# Side-chain chemistry at the SixA interface

How does a small protein grip a surface that is charged in one place and nonpolar just beside it? Charged groups need partners to repay the cost of shedding water, while nonpolar patches need a close fit. The phosphohistidine phosphatase SixA from Pontibacterium poses both problems, with a cluster of arginines near a loop rich in glycine and nonpolar residues.

Target sequence: MKVYFMRHGEASWNASSDADRPLTDNGIVRLQATLRANVERMQDVEHILHSPYLRAVQTARLAADVLAVKSLSEDARWTPDCDPHQALDMLESFSDRTILIVTHNPLVSQLVGGFCGTGIEPFDTGTLACVEAELPAMGLGTLRWKS

Starting minibinder, 94 residues: GTIEVTLDLSDSENFDEDKDKELRLEFEDDGIEYIVVFLIDNDKPDKLRFFVDTKDDSQPQFVEKKTEEVDISGKNHVILRFTFDGTNLILEVN

Co-folded model of the target and the binder:
Amino acid sequence: MKVYFMRHGEASWNASSDADRPLTDNGIVRLQATLRANVERMQDVEHILHSPYLRAVQTARLAADVLAVKSLSEDARWTPDCDPHQALDMLESFSDRTILIVTHNPLVSQLVGGFCGTGIEPFDTGTLACVEAELPAMGLGTLRWKS
Amino acid sequence: GTIEVTLDLSDSENFDEDKDKELRLEFEDDGIEYIVVFLIDNDKPDKLRFFVDTKDDSQPQFVEKKTEEVDISGKNHVILRFTFDGTNLILEVN
């Protein structure tokens, strides 16, 4: 299986709640640059799964536009507090598709680090990573690249 | 030895405001590689998390040894203490 992980872009603190924090203009520009730089090696993305938080929704929509992906879904479990072991188990239902997951720290850092056996993996906002594995289990992933 | 660091949560000049607040220590002792991370990230700004991952000859990849979370709501600063004596690893947040 192959899965791409992306932490949402830079988000504004000018919002009524954390879930409603939107991307900044700078966040949008940097996300577009990162996605365009990687579009050629991401042509195999078939579906985008994202957190319901506004900043993740907006990041997923930008990714869908740049990658020409028409299939998106929202999953309330891909929030910052998700247990990385539980998140990894959820990937089993996507083993037949190449997906991009738009999510948050600390979840994405713990998950990718654990999946690939690299230890906690740094993810700044807008960081994008490609992981390949035979099975979605801790230590069985290979971190192919990170941007 | 003991490393003690004070993080000022009211002043972004100690950290890049476009980035998480992170202290990362990587070292090797007696054939064991350690990654120790203290993290306050913009996705969970009310929590300080710390992680200890290790790798040695018996395991060809890093494995999570410890993960802790501390509520830092309303604090203007935190003091992080990392103590390692070759046998015991102690992480403290005050």

All structures and binding changes here come from a computational model judging predicted interfaces, and none is measured. Each mutant is built on and compared with the reference, the best design so far.

## S10D

The binder's Ser10 lies in a loop with no steady target contact. If S10D is made, the binder is predicted to bind about equally well. The aspartate finds no partner either, which probably explains the indifference, although the binder's Lys44 loses its packing against target Pro80.

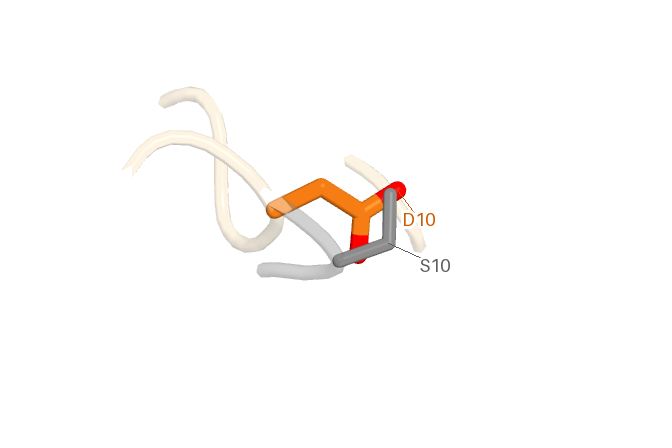
S10D, with the old side chain in gray and the new in orange; target residues, blue in these close-ups, are too distant to appear. In every panel, a dashed line is a polar contact in that particular model; the text follows the consensus of the predictions, so the two can differ.

## D41Q

The binder's loop residue Asp41 packs against target Asn105. Carrying D41Q, the binder is predicted to bind far less readily. The model cannot place this mutant with confidence. Glutamine is longer and uncharged, so a plausible reading is that this position needs a short acid near target Arg7.

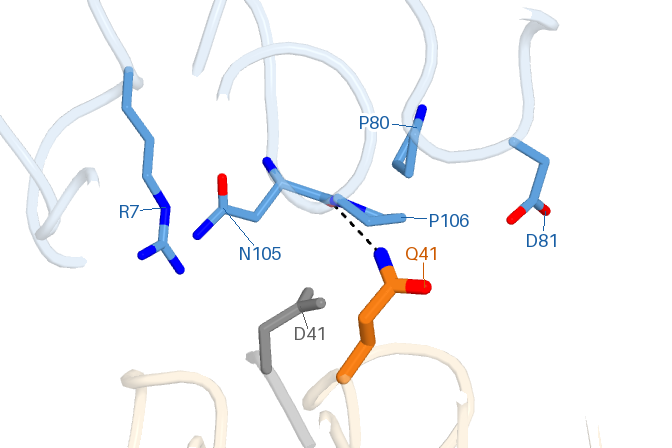
D41Q with target Arg7, Pro80, Asp81, Asn105 and Pro106.

## K44R and F62Q

Both positions lie in binder loops. Lys44 packs against target Pro80, Asp81 and Pro106 and forms a salt bridge with Asp81. Phe62 makes a backbone hydrogen bond with target Gly117 and rests on Thr118 and Gly119.

Together, K44R and F62Q decrease the binder's predicted affinity, and no reliable pose emerges. Arginine keeps the charge whereas glutamine gives up a ring, but this mutant alone cannot separate their effects.

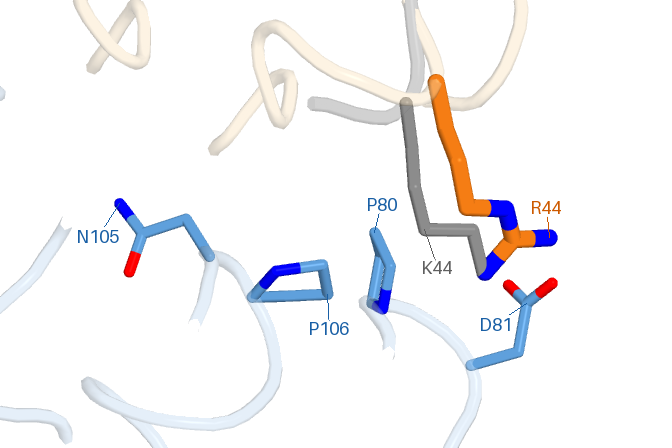
K44R with target Pro80, Asp81, Asn105 and Pro106.

## L39V

Leu39, in the binder's third strand, has no steady target contact. If L39V is made, the binder is expected to bind far worse. The pose becomes uncertain, and the contacts do not explain why. Leucine may support neighbouring interface side chains in a way that the shorter valine cannot.

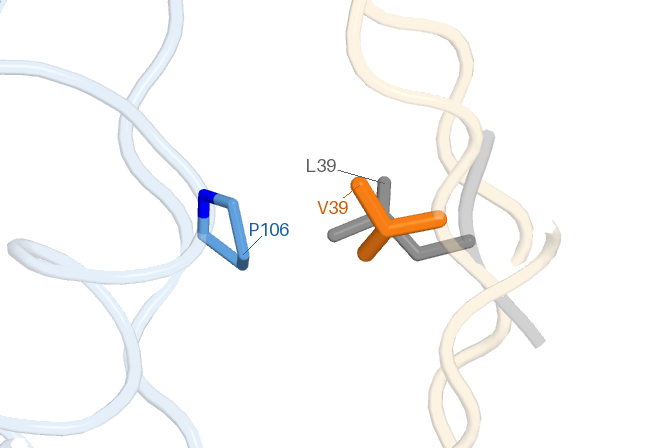
L39V near target Pro106.

## R49E

Arg49, in the binder's fourth strand, packs against target Pro106. With R49E, the binder is predicted to bind far less readily, and its placement is unresolved. Glutamate offers less surface to the proline and may bring negative charge too near target Asp81.

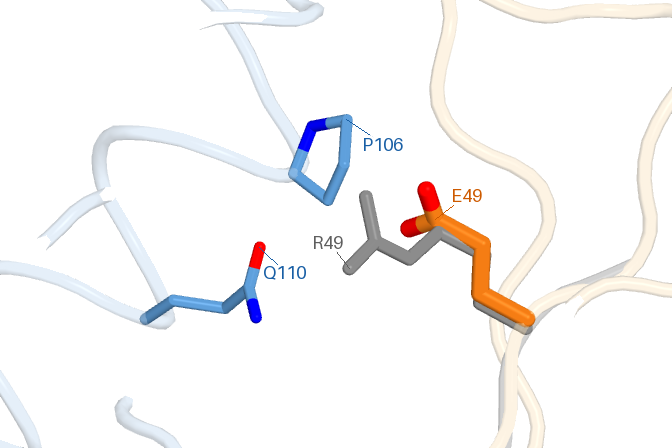
R49E with target Pro106 and Gln110.

## R24E

From the binder's second strand, Arg24 donates a hydrogen bond to the backbone of target Ile120. The R24E replacement sharply decreases the binder's predicted affinity. No dependable structure of the complex results. A carboxylate cannot donate to a backbone carbonyl, so the loss of that bond is a likely cause.

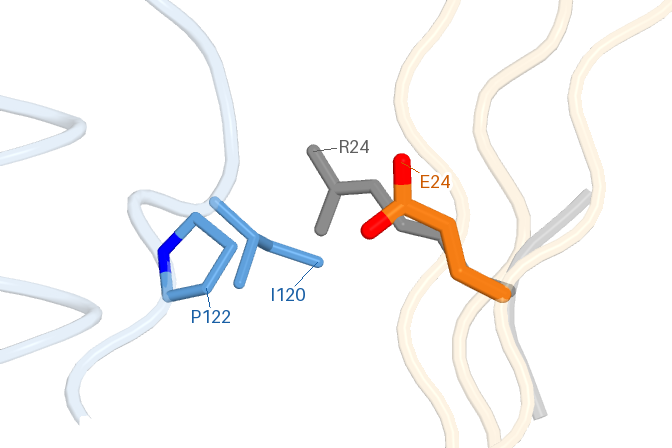
R24E with target Ile120 and Pro122.

## D20P and R49K

The binder's loop residue Asp20 forms a salt bridge with target Arg7 and a hydrogen bond with Asn105, while its Arg49 lies against target Pro106. If D20P and R49K are made, predicted binding is far worse.

The model settles on no clear pose. Proline removes the acid and constrains the backbone, which seems more disruptive than exchanging one base for another, but either replacement could contribute.

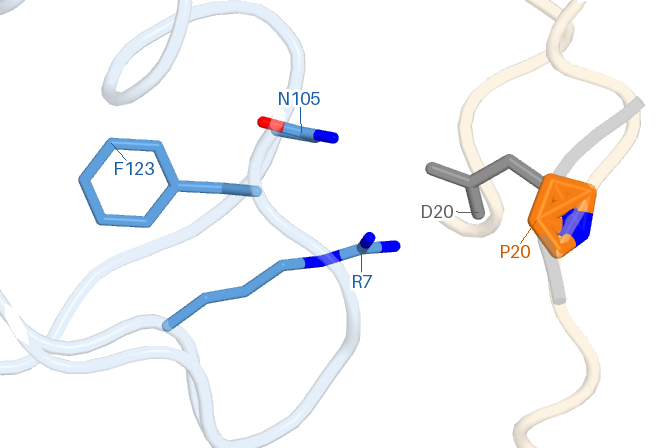
D20P with target Arg7, Asn105 and Phe123.

## F62Q

This mutant changes only the binder's Phe62, which covers target Thr118 and Gly119 and bonds to the Gly117 backbone. Bearing F62Q, the binder is predicted to bind less readily, with no trustworthy pose.

Glycines leave the target's backbone exposed, and a flat ring probably covers it better than a flexible amide does. F62Q could therefore account for the earlier decline with K44R, leaving that replacement's own effect unknown.

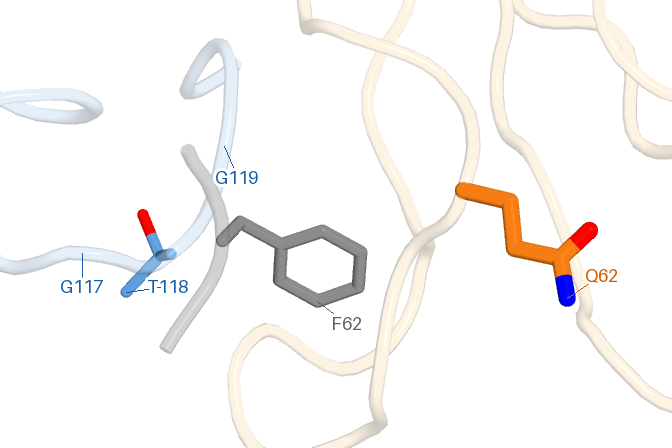
F62Q with target Gly117, Thr118 and Gly119.

## E22F

Glu22, in the binder's second strand, has no steady partner on the target. The E22F replacement increases the binder's predicted affinity, and this mutant becomes the reference.

Phe22 packs against target Pro122. Aromatic faces suit proline rings, and the added nonpolar contact is the likely gain. Other contacts shift too. The binder's Lys19 reaches target Asp124, its Asp41 trades packing on target Asn105 for a salt bridge with Arg7, and its Asp43 pairs with target Arg21. The binder's Asn42 lets go of target Trp13 and Arg21.

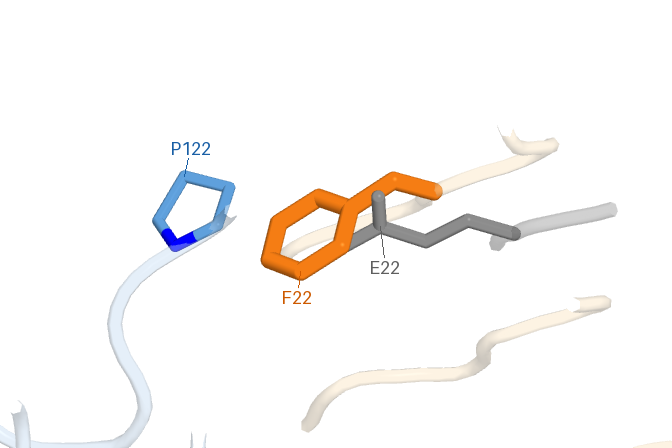
E22F with target Pro122.

## R49Y

In this reference, the binder's Arg49 both packs against target Pro106 and forms a salt bridge with Asp81. If R49Y is made, the binder is expected to bind about equally well, so the reference stands.

Tyr49 keeps the proline contact without the salt bridge, and the binder's Arg24 gains a bond to the target's Thr118 backbone. Positive charge thus appears dispensable here. Given the glutamate result, covering Pro106 without introducing an acid may be what matters.

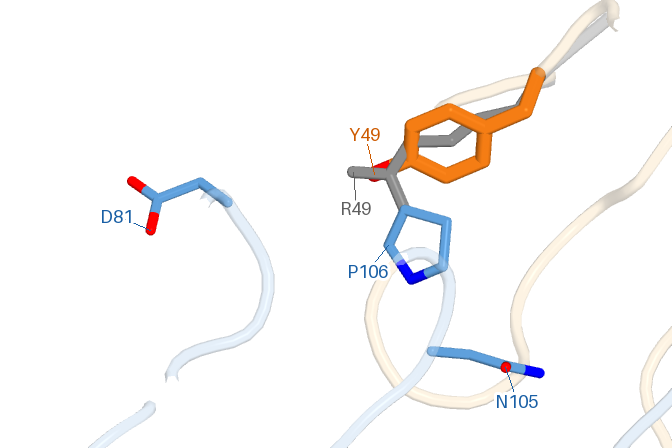
R49Y with target Asp81, Asn105 and Pro106.

## F62W

The binder's Phe62 now rests on target Thr118 and retains its backbone bond with Gly117. With F62W, the binder is predicted to bind less readily.

Trp62 packs against target Gly119 but loses both earlier contacts. Among other shifts, the binder's Lys44 loses its salt bridge with target Asp81, and its Gln61 loses a bond to target Gly139. The larger ring probably displaces the loop. Taken with glutamine, this suggests that both size and aromatic character count.

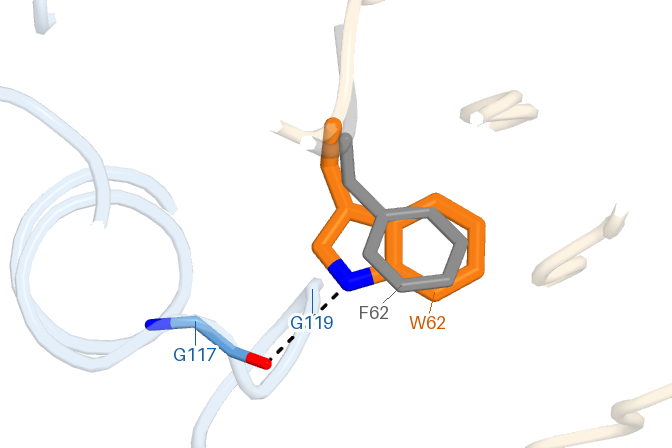
F62W with target Gly117 and Gly119.

## L39R and F62W

The binder's Leu39 only grazes target Asn105, while its Phe62 holds target Gly117 and Thr118. Combining L39R and F62W greatly decreases predicted affinity and leaves the pose in doubt.

The drop exceeds that of F62W alone, suggesting an added cost from arginine. As with valine, direct contacts explain little, and leucine's shape may matter for local packing.

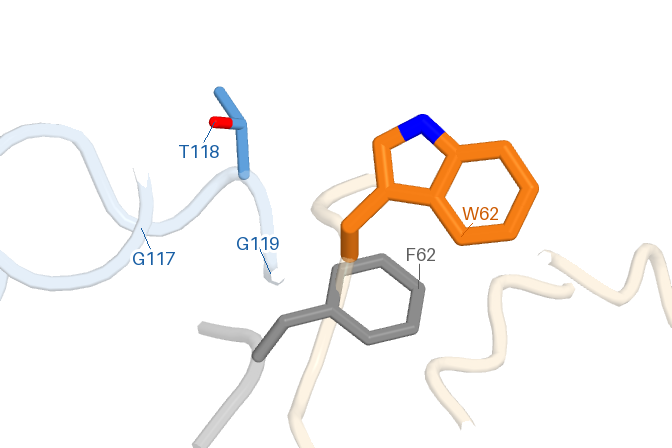
F62W in the double mutant, with target Gly117, Thr118 and Gly119.

## D20I

The binder's Asp20 pairs with target Arg7 and hydrogen-bonds to Asn105. Its backbone also bonds to target Asp124, whose like charge is close by. If D20I is made, the binder is predicted to bind far worse.

No convincing pose is found. Isoleucine removes the repulsion but cannot satisfy Arg7 or Asn105, which apparently matters more. The earlier proline mutant lacks the same carboxylate.

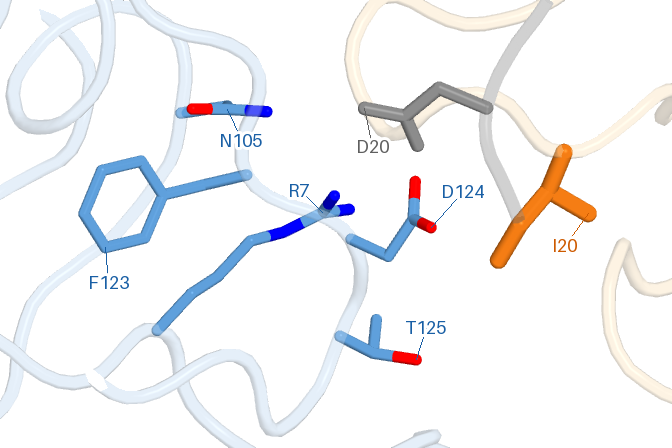
D20I with target Arg7, Asn105, Phe123, Asp124 and Thr125.

## D16Q

The binder's loop residue Asp16 forms a salt bridge with target Arg30. Carrying D16Q, the binder is predicted to bind much as before, and the replacement is not kept. Gln16 makes no steady contact. The lost bridge is probably worth little, as is common for ion pairs exposed to water.

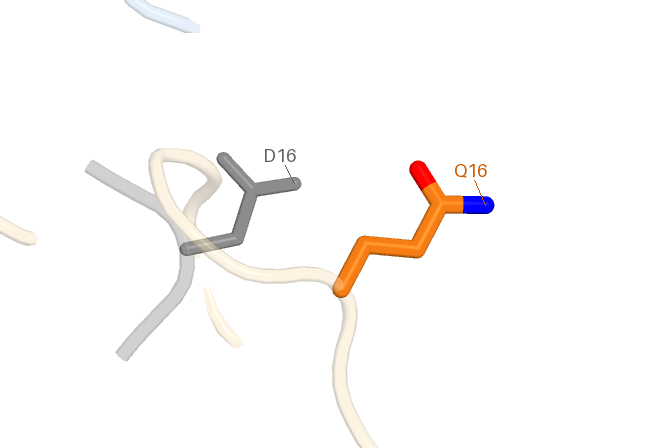
D16Q, with no target residue near enough to draw.

## D41F

The binder's Asp41 forms a salt bridge with target Arg7 in this reference. The D41F replacement decreases predicted affinity by a wide margin, and the model cannot position the binder reliably. Glutamine and phenylalanine both add bulk and remove charge, which supports the inference that a compact acid belongs here.

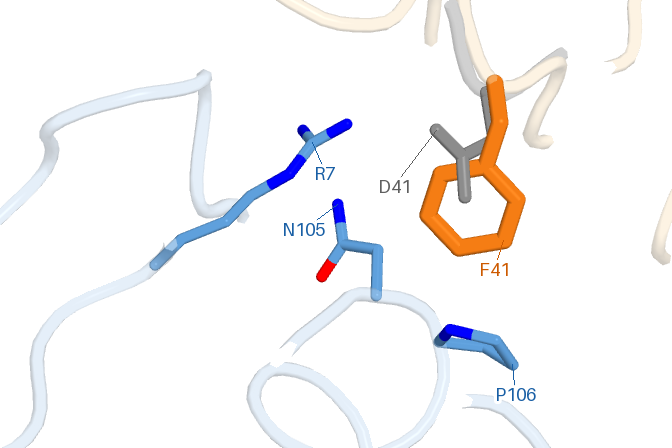
D41F with target Arg7, Asn105 and Pro106.

## K19M and D53F

The binder's loop residue Lys19 packs against target Asp124. Its Asp53, in the fourth strand, touches target Gly119 and hydrogen-bonds to the Ile120 backbone. If K19M and D53F are made, the binder is expected to bind far worse.

The arrangement of the complex is unclear. Methionine removes a positive charge beside an acid, and phenylalanine may crowd the glycine, but neither is tested alone.

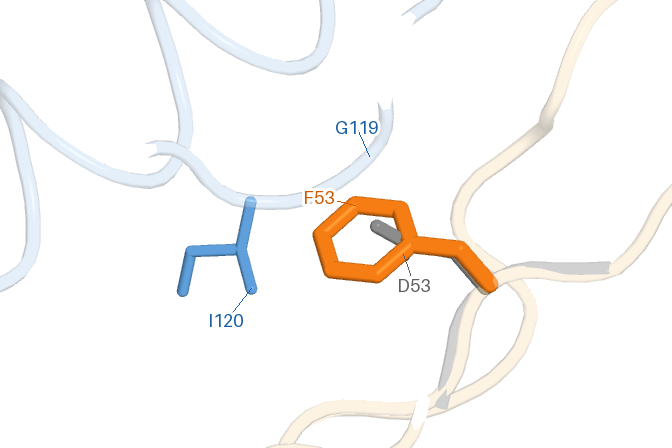
D53F with target Gly119 and Ile120.

## D18G

The binder's loop residue Asp18 forms a salt bridge with target Arg30 and bonds to Thr125 through both side chain and backbone. It also lies near the like charge of target Glu10. With D18G, the binder is predicted to bind more readily, and this mutant becomes the reference.

Gly18 keeps the backbone bonds to Thr125. Relief of the repulsion from Glu10, perhaps helped by glycine's backbone freedom, seems to outweigh the lost side-chain contacts. The binder's Glu69 also no longer sits close to target Asp81.

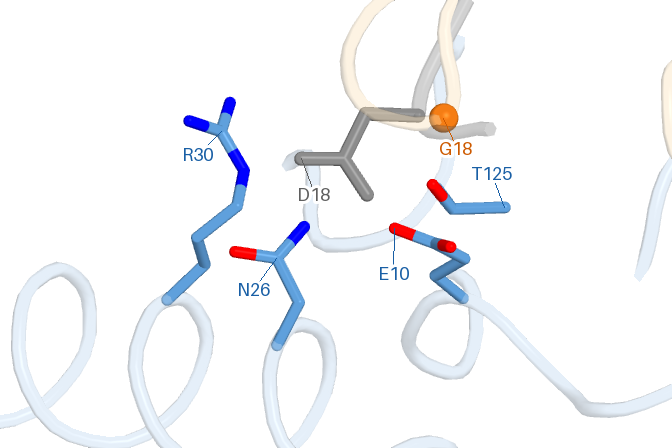
D18G with target Glu10, Asn26, Arg30 and Thr125.

## K44H and Q61V

The binder's Lys44 now just brushes target Asp81. Its loop residue Gln61 packs against target Gly117 and Gly139 and bonds to the Gly139 backbone. Together, K44H and Q61V increase predicted affinity, and both are carried forward.

His44 packs against target Pro80, while Val61 keeps only the Gly117 contact. The binder's Asp41 regains target Asn105, and its Asp53 loses the bond to target Ile120. A ring against proline and a compact nonpolar group against glycine are both plausible gains, but the credit cannot be divided.

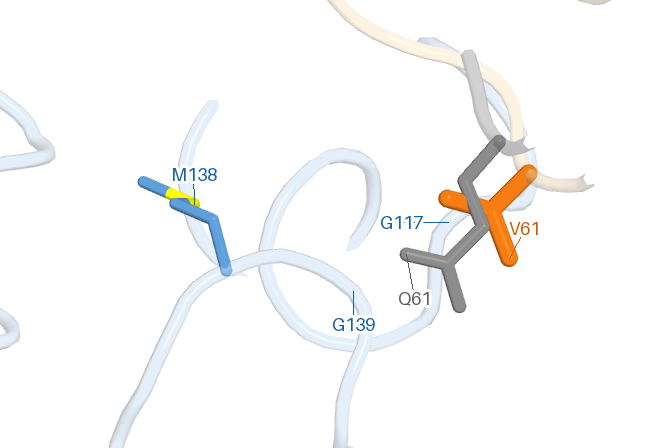
Q61V with target Gly117, Met138 and Gly139.

## The resulting design

The best design combines D18G, E22F, K44H and Q61V. Its modelled interface is confident, and it is predicted to bind far better than the starting design.

Final sequence: GTIEVTLDLSDSENFDEGKDKFLRLEFEDDGIEYIVVFLIDNDHPDKLRFFVDTKDDSQPVFVEKKTEEVDISGKNHVILRFTFDGTNLILEVN

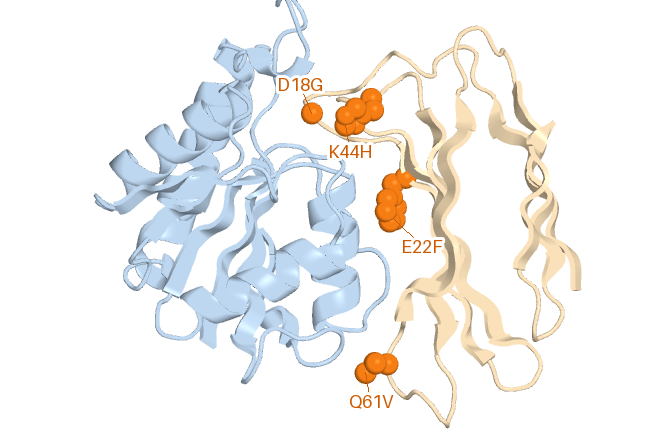
The final complex, with the target pale blue, the binder pale orange and the changed side chains as orange spheres.

## What this target wants

At the basic cluster, the predictions favor short acids at binder positions 20 and 41, facing target Arg7. The binder's Asp43 pairs with target Arg7, Arg21 and Arg55, though it is never varied. At binder position 18, near target Glu10, glycine is preferred to aspartate.

Across the nonpolar surface, they favor binder Phe22 on target Pro122 and binder Phe62 beside target Gly117 and Thr118. Binder Val37 and Phe51, both untested, cover target Ile120, whose backbone accepts a bond from binder Arg24. Arginine or tyrosine at binder position 49 suits target Pro106, and binder His44 and Val61 are supported as a pair.

The predictions argue against acids at binder positions 24 and 49, bulkier neutral residues at 20 and 41, and glutamine or tryptophan at 62. They also favor leaving the binder's Leu39 in place, however little of the target it touches.